# Exploring the interface of a minibinder against TsaE

The starting design is a helical minibinder of 81 residues, modelled against the bacterial tRNA threonylcarbamoyladenosine biosynthesis protein TsaE. All structures and binding outcomes here are computed predictions, not laboratory measurements.

Target sequence: MPTFLTHSAKETQALGLLLAKELRGGEIICLDGELGAGKTTFTQGLLKELGIKGPYTSPTFVIMKHYEHGTPSVKRRTLRTPRSTFHDIYHIDAYRIGPSDLLQLGWSEITTDPQAVVIVEWSDRIKKILPKKLLRIKFSWVDDKERRLEFSQK

Starting design: MSDEELQRELERLLSRSPEFREFLEEAESSEEYEEFLETGEFSPNSEFGLEADPEDLDFIRRNRGILRRVKRVFRRLLGRR

Co-folded model of the target and the binder:
């Protein structure tokens, strides 16, 4: 179970970027931790790598989609070999939304779509509907510059 | 290599060259990154490869194994082989 310490926002963003390079679709990533512990910074790095422009604002469930028009910017010339591609990114902040609200918004369809990536903040608030397979990242504030990221799979 | 050791080596690699961090962040070229991980060489037309200090290039090449291991760790955590 890897744990990383970062000493700046740019390092936290770099970890998000590095994780995003490995996304292929169908992944569910839960980001948990206190306000200010680095979740937003990590997400910015991740979404930047996927070609999505920020900033993202709470408090609502944000749905983002990769648009492709045949241009390779996101699919950056996966022309070499087929890879998992995905077209939709869902960024969900569960701080103010409960399980029943998410179910009404199509949670089951979103979390089983192999062409979607789902990023969930505050996932403990919806623990009852979380899929069995997911990546969890727990963010902790250590000091003004230092953050701790604990990665675990379920 | 332990998780703690991997973390320290990754931090060293990311801090060695601000230009390399910019390559990772601003390059729209996942293709260039994946090619570097696979071959150990930067593209002949890579801005980072053309502009970086030769000593930084050599350091990053020698340590690309750290990036490959991070890739394997993340793939495992995401449920892939």
């Amino acid at each position: 179970m890897p744990t990383f310490l970062t000493h700046s926002a740019k390092e936290t963003q770099a970890l998000g970027l590095l994780l995003a390079k490995e996304l292929r679709g169908g992944e569910i990533i839960c980001l948990d931790g206190e306000l200010g512990a680095g979740k937003t910074t990590f997400t910015q790095g991740l979404l930047k790598e996927l070609g999505i422009k920020g900033p993202y604002t709470s408090p609502t469930f944000v749905i983002m989609k990769h648009y492709e028009h045949g241009t390779p910017s996101v699919k950056r010339r996966t022309l070499r070999t087929p890879r998992s591609t995905f077209h939709d990114i869902y960024h969900i902040d569960a701080y103010r939304i409960g399980p029943s609200d998410l179910l009404q918004l199509g949670w089951s369809e979103i979390t089983t779509d192999p062409q979607a990536v789902v990023i969930v903040e505050w996932s403990d608030r919806i623990k009852k509907i979380l899929p069995k397979k997911l990546l969890r990242i727990k963010f902790s504030w250590v000091d003004d510059k230092e953050r701790r990221l604990e990665f675990s799979q379920k | 290599m332990s998780d703690e050791e991997l973390q320290r080596e990754l931090e060293r690699l990311l801090s060695r060259s601000p230009e390399f961090r910019e390559f990772l962040e601003e390059a729209e070229s996942s293709e260039e990154y994946e090619e570097f991980l696979e071959t150990g060489e930067f593209s002949p037309n890579s801005e980072f490869g053309l502009e970086a200090d030769p000593e930084d290039l050599d350091f990053i090449r020698r340590n690309r194994g750290i990036l490959r291991r991070v890739k394997r760790v993340f793939r495992r955590l995401l449920g892939r082989r």

The binder's fifth helix sets F74, L77 and L78 into a hydrophobic patch formed by target L18, L19, L23, L135 and F151. Beside it, binder K71, R75 and R80 face a charged rim of target E22, R24 and E27. Helix 1 runs along the target's N-terminal strand, helix 2 rests against target L17, and helix 3 reaches target K21 and E49.

Each variant is made from, and compared with, the best design so far, called the parent.

## 1. E to D at position 31 and K to I at position 71

Predicted affinity decreases sharply with this pair. In the parent, binder E31 on helix 3 touches target R80, and binder K71 on helix 5 forms a salt bridge with target E22. Isoleucine cannot make that bridge, which may matter. However, the variant has no reliable placement on the target, and the effects of the mutations cannot be separated.

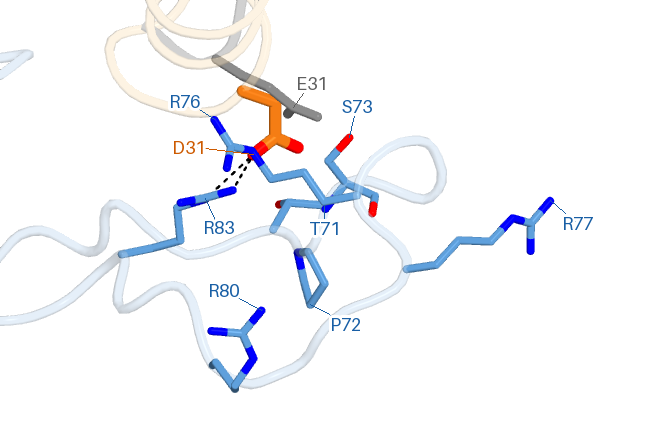
E to D at position 31 with target R76, R77, R80 and R83; in close-ups the old side chain is gray, the new one orange and target residues blue. Dashes in these pictures mark polar contacts in a single prediction; the discussion ignores those that don't recur across predictions.

## 2. E to D at position 31 and L to F at position 77

This variant comes out behind in the prediction. Binder D31 trades target R80 for a salt bridge with target R83. Binder F77 stays against target L135 and F151, leaves P2 and reaches M1, L19 and Q153, while neighboring binder L78 loses target E27. New contacts evidently do not guarantee improvement. D31 is common to both setbacks, but neither tests it alone.

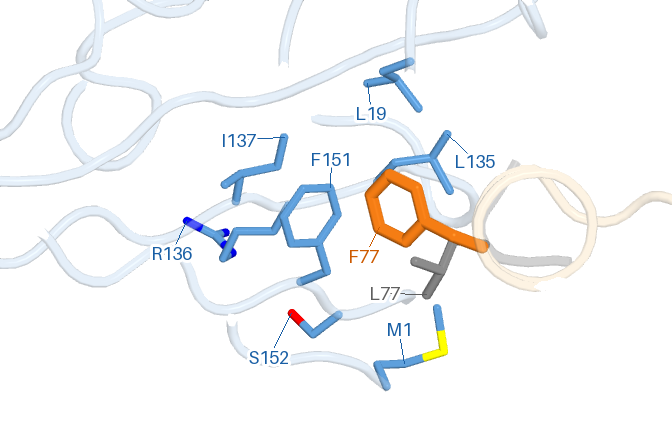
L to F at position 77 with target M1, L19, L135 and F151.

## 3. S to D at position 30

Predicted affinity stays about level, and the starting design remains the parent. Binder S30 on helix 3 hydrogen-bonds to target E49, whereas aspartate puts a negative charge beside that glutamate. The exchange looks unfavorable, so its lack of effect suggests that little depends on this hydrogen bond.

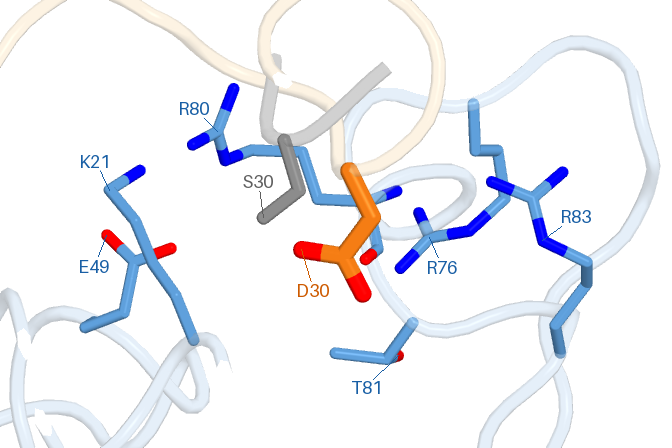
S to D at position 30 with target K21, E49 and R80.

## 4. E to M at position 11 and E to S at position 19

Predicted affinity increases, and this variant becomes the parent. On helix 1, binder E11 touches target H7 but lies near the target's own E11, a like charge. Methionine removes that pairing and lays a flexible, nonpolar chain against target T6, E11 and L15.

Binder position 19, on helix 2, has no lasting contact with the target as either residue. M11 is therefore the likelier source of the gain, although the variant does not isolate it.

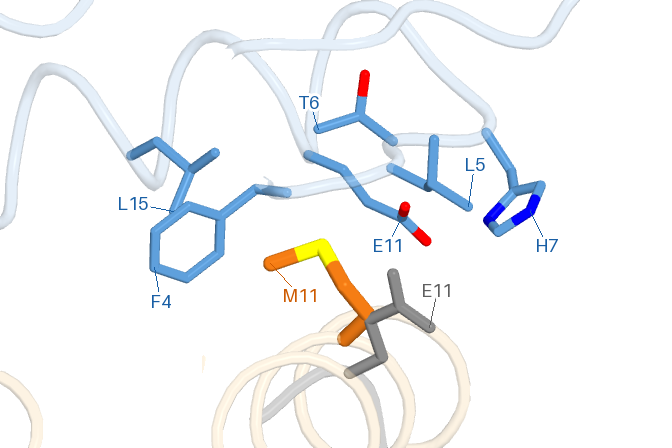
E to M at position 11 with target T6, H7, E11 and L15.

## 5. R to Q at position 80

The prediction is essentially unchanged, so the parent keeps arginine. In the binder's C-terminal loop, R80 forms a salt bridge with target E27 but also lies against the positive target R24. Glutamine instead hydrogen-bonds to target E27 and the backbone of target E22. Giving up both an attraction and a repulsion may roughly cancel out.

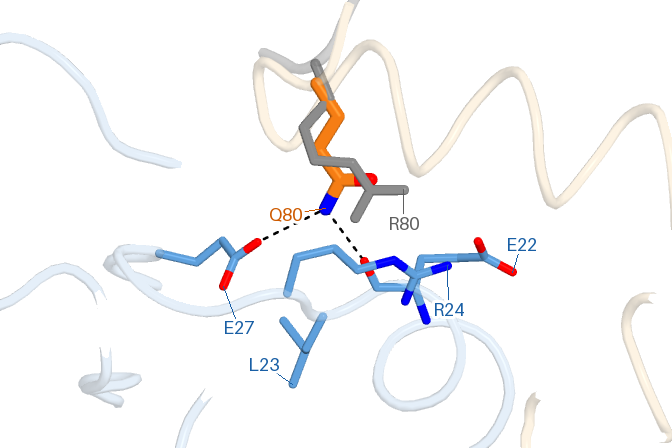
R to Q at position 80 with target E22, R24 and E27.

## 6. Q to A at position 7

Alanine comes out ahead in the prediction and joins M11 and S19 in the parent. Binder Q7 on helix 1 touches target F4 and hydrogen-bonds to the backbone of target L5. Alanine keeps only the F4 contact, but binder E4 now bonds to the backbone of target T3, and binder M11 also reaches target F4.

A small residue that favors helices may let helix 1 settle better along the strand. The gain comes despite lost contacts between binder L24 and target K21, and between binder V70 and target L18.

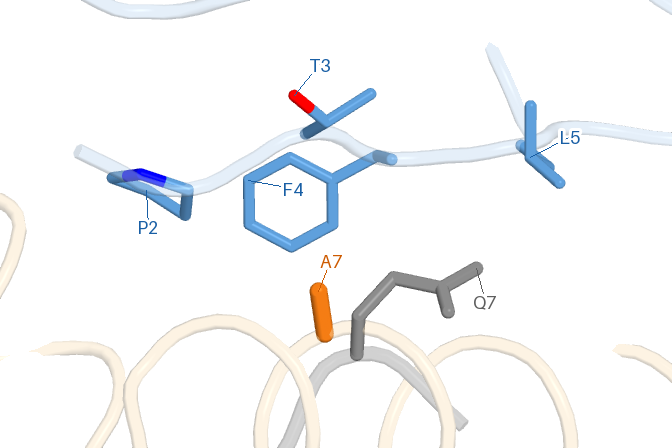
Q to A at position 7 with target T3, F4 and L5.

## 7. L to I at position 24

This variant ties with the parent in the prediction and is not kept. From helix 2, either side chain leans on target L18. The isoleucine variant adds a backbone hydrogen bond with target K21 and brings binder R21 against target K10. These equally sized hydrophobic residues seem interchangeable here.

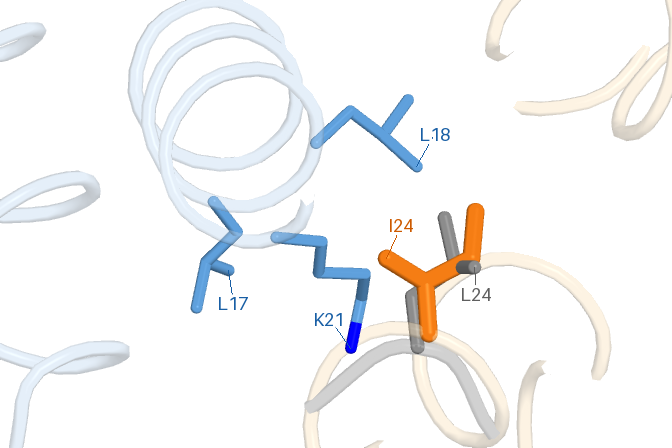
L to I at position 24 with target L17, L18 and K21.

## 8. E to F at position 4 and G to W at position 79

Together these mutations leave predicted affinity much as it is, and neither is carried forward. Binder position 4 loses its hydrogen bond to the backbone of target T3. In the binder's terminal loop, where G79 only grazes target Q153, tryptophan spreads over target K133, L134, Q153 and K154 and bonds to the L134 backbone. A loss may offset a gain, or both may be unimportant.

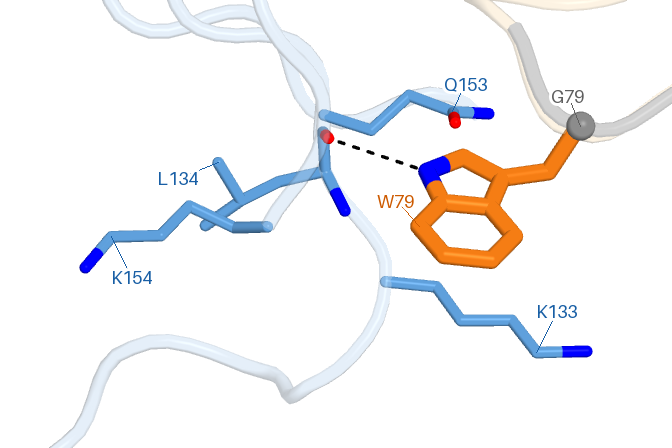
G to W at position 79 with target K133, L134, Q153 and K154.

## 9. S to Q at position 15

No clear difference emerges in the prediction, and the parent stands. Binder S15 on helix 1 is only just within reach of target E11. The longer glutamine brushes target H7 as well but engages neither firmly, as one might expect at the edge of an interface.

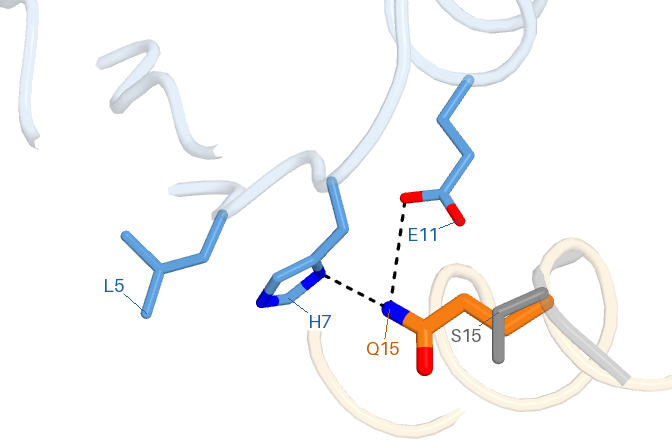
S to Q at position 15 with target H7 and E11.

## 10. V to I at position 70

Predicted affinity holds steady, so valine stays. Binder V70 on helix 5 makes glancing contact with target L18. Isoleucine, larger by a carbon, rests against target F4, and binder L24 regains its backbone bond with target K21. There appears to be room for the extra bulk but little reward for it.

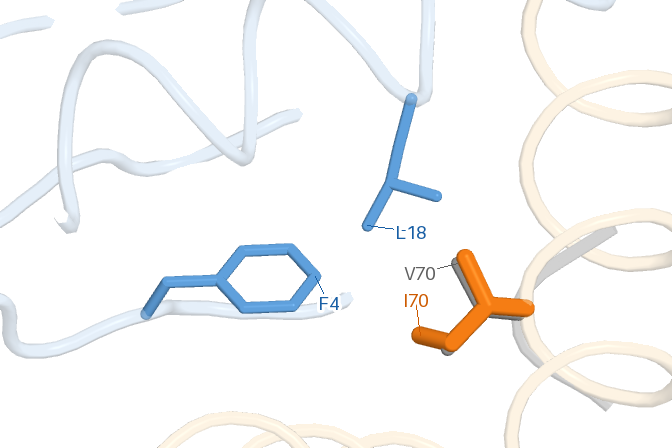
V to I at position 70 with target F4 and L18.

## 11. E to Y at position 34

Tyrosine comes out level in the prediction and is not adopted. Binder E34 on helix 3 forms a salt bridge with target R24 while sitting near the negative target E22. Tyrosine hydrogen-bonds to both and to the backbone of target K21. Meanwhile, binder K71 loses its bridge to target E22 and its proximity to target R24. The new hydrogen bonds may compensate for the lost charge pairs.

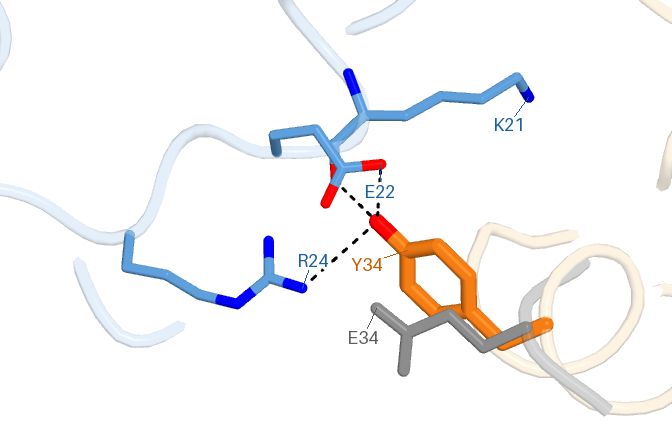
E to Y at position 34 with target K21, E22 and R24.

## 12. R to H at position 21 and F to Y at position 74

The pair has little effect on predicted affinity, leaving the parent in place. On helix 2, binder R21 skims target K10, while histidine lies against target K10 and E11. Binder Y74 retains contact with target L18, L19, E22 and F151, loses F4, and hydrogen-bonds to the L15 backbone. The patch seems to accept a hydroxyl group, at least alongside binder H21.

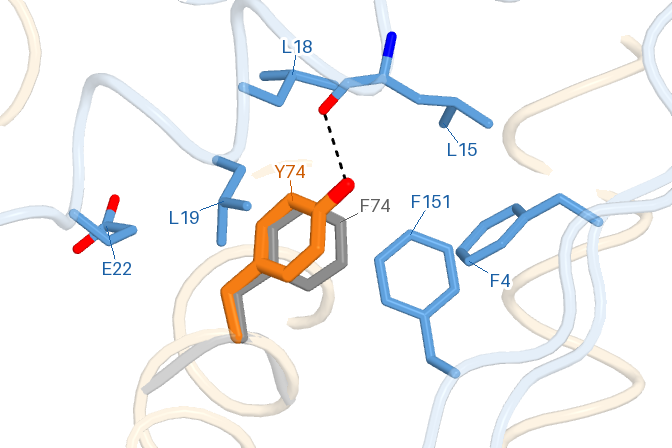
F to Y at position 74 with target F4, L15, L18, L19 and F151.

## 13. K to Y at position 71

This variant falls far behind in the prediction. Tyrosine still touches target E22 but cannot reproduce lysine's salt bridge. Farther away, hydrogen bonds disappear between binder E4 and target T3, and between binder R76 and target Q153.

Because variant 11 loses the same bridge without penalty, the bridge alone is an incomplete explanation. Here no new hydrogen bond to target E22 replaces it, and the bulky ring may also disturb how the binder sits.

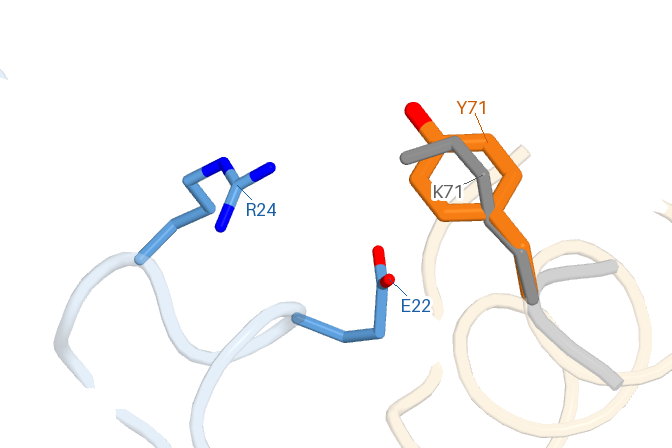
K to Y at position 71 with target E22 and R24.

## 14. F to L at position 74

Leucine roughly matches the parent in predicted affinity, and phenylalanine is retained. The smaller side chain gives up target F4 but still meets target L18, L19, E22 and F151. Taken with the tyrosine variant, this suggests that covering the patch matters more than having a particular ring.

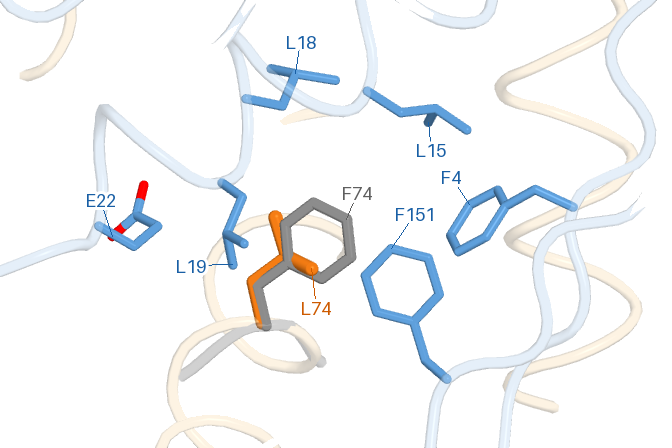
F to L at position 74 with target F4, L18, L19 and F151.

## 15. R to Y at position 80

The prediction favors neither residue, so the parent is unchanged. In this parent, binder R80 simply rests against target R24. Tyrosine keeps that contact and adds a hydrogen bond to target E27, while binder E34 loses its salt bridge with target R24. As with glutamine, the loop position appears not to need a positive charge.

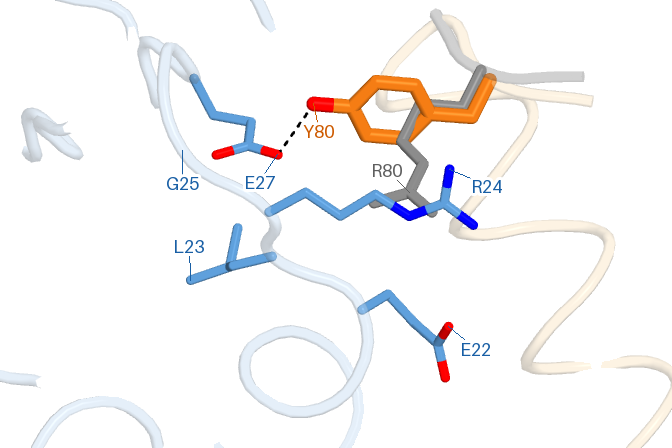
R to Y at position 80 with target R24 and E27.

## 16. S to D at position 30 in the current parent

Predicted affinity is again about the same, and serine stays. Binder S30 now has only faint contact with target K21 and P82, and aspartate again lands near the negative target E49. A neutral result in two different parents strengthens the inference that this position contributes little.

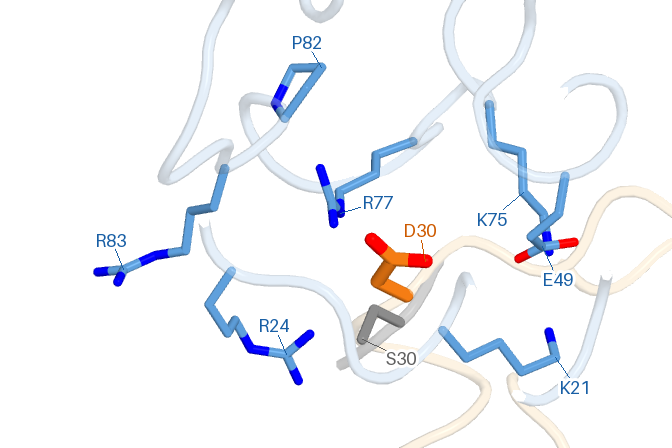
S to D at position 30 with target K21, E49 and P82.

## 17. K to M at position 71

With methionine, predicted affinity decreases, so lysine is kept. Binder M71 touches target L18 and E22 but has no charge to pair with the glutamate. Binder R80 picks up a salt bridge to target E22, while binder E34 loses its own to target R24. Methionine resembles lysine in shape, so the result suggests that the charge at this position helps organize the rim.

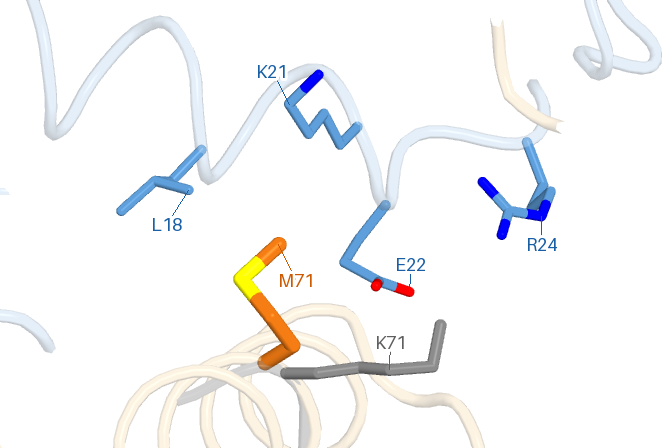
K to M at position 71 with target L18, E22 and R24.

## The final design

The best design is variant 6, which carries Q to A at position 7, E to M at position 11 and E to S at position 19. It comes out far ahead of the starting design in the prediction, and its interface is modelled with confidence.

Final sequence: MSDEELARELMRLLSRSPSFREFLEEAESSEEYEEFLETGEFSPNSEFGLEADPEDLDFIRRNRGILRRVKRVFRRLLGRR

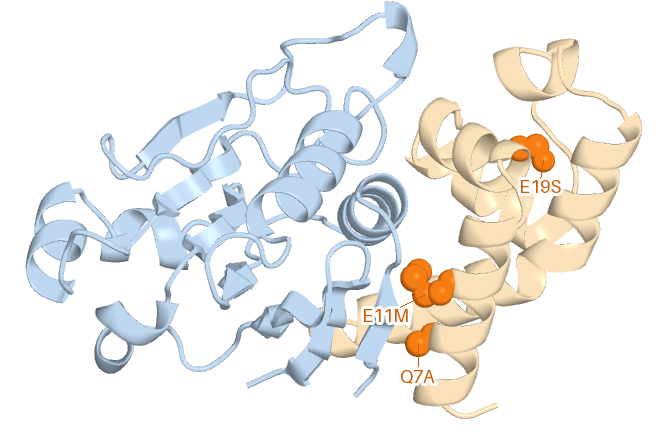
The whole final complex, with the target pale blue, the binder pale orange and side chains that differ from the start as orange spheres.

## What TsaE wants from a binder

Along helix 1, the predictions favor a small residue at position 7, against target F4. They also appear to favor a flexible hydrophobic residue over glutamate at position 11, near target E11 and L15, although that mutation is only tested together with S19.

On helix 5, hydrophobic residues at positions 74, 77 and 78 cover the patch around target L19, L135 and F151. Position 74 accepts leucine as well as phenylalanine. Leucine is the safer choice at 77, since phenylalanine there falls behind when paired with binder D31. The case for binder L78 rests on its contacts alone.

At binder position 71, facing target E22, the predictions favor lysine. Uncharged replacements are the clearest thing to avoid, as every variant carrying one comes out behind. By contrast, the mutations tried at binder positions 15, 24, 30, 34, 70 and 80 make little difference, even when they add hydrogen bonds. Overall, the predictions favor a close nonpolar fit along the target's N-terminal strand, a covered hydrophobic patch and a lysine beside target E22.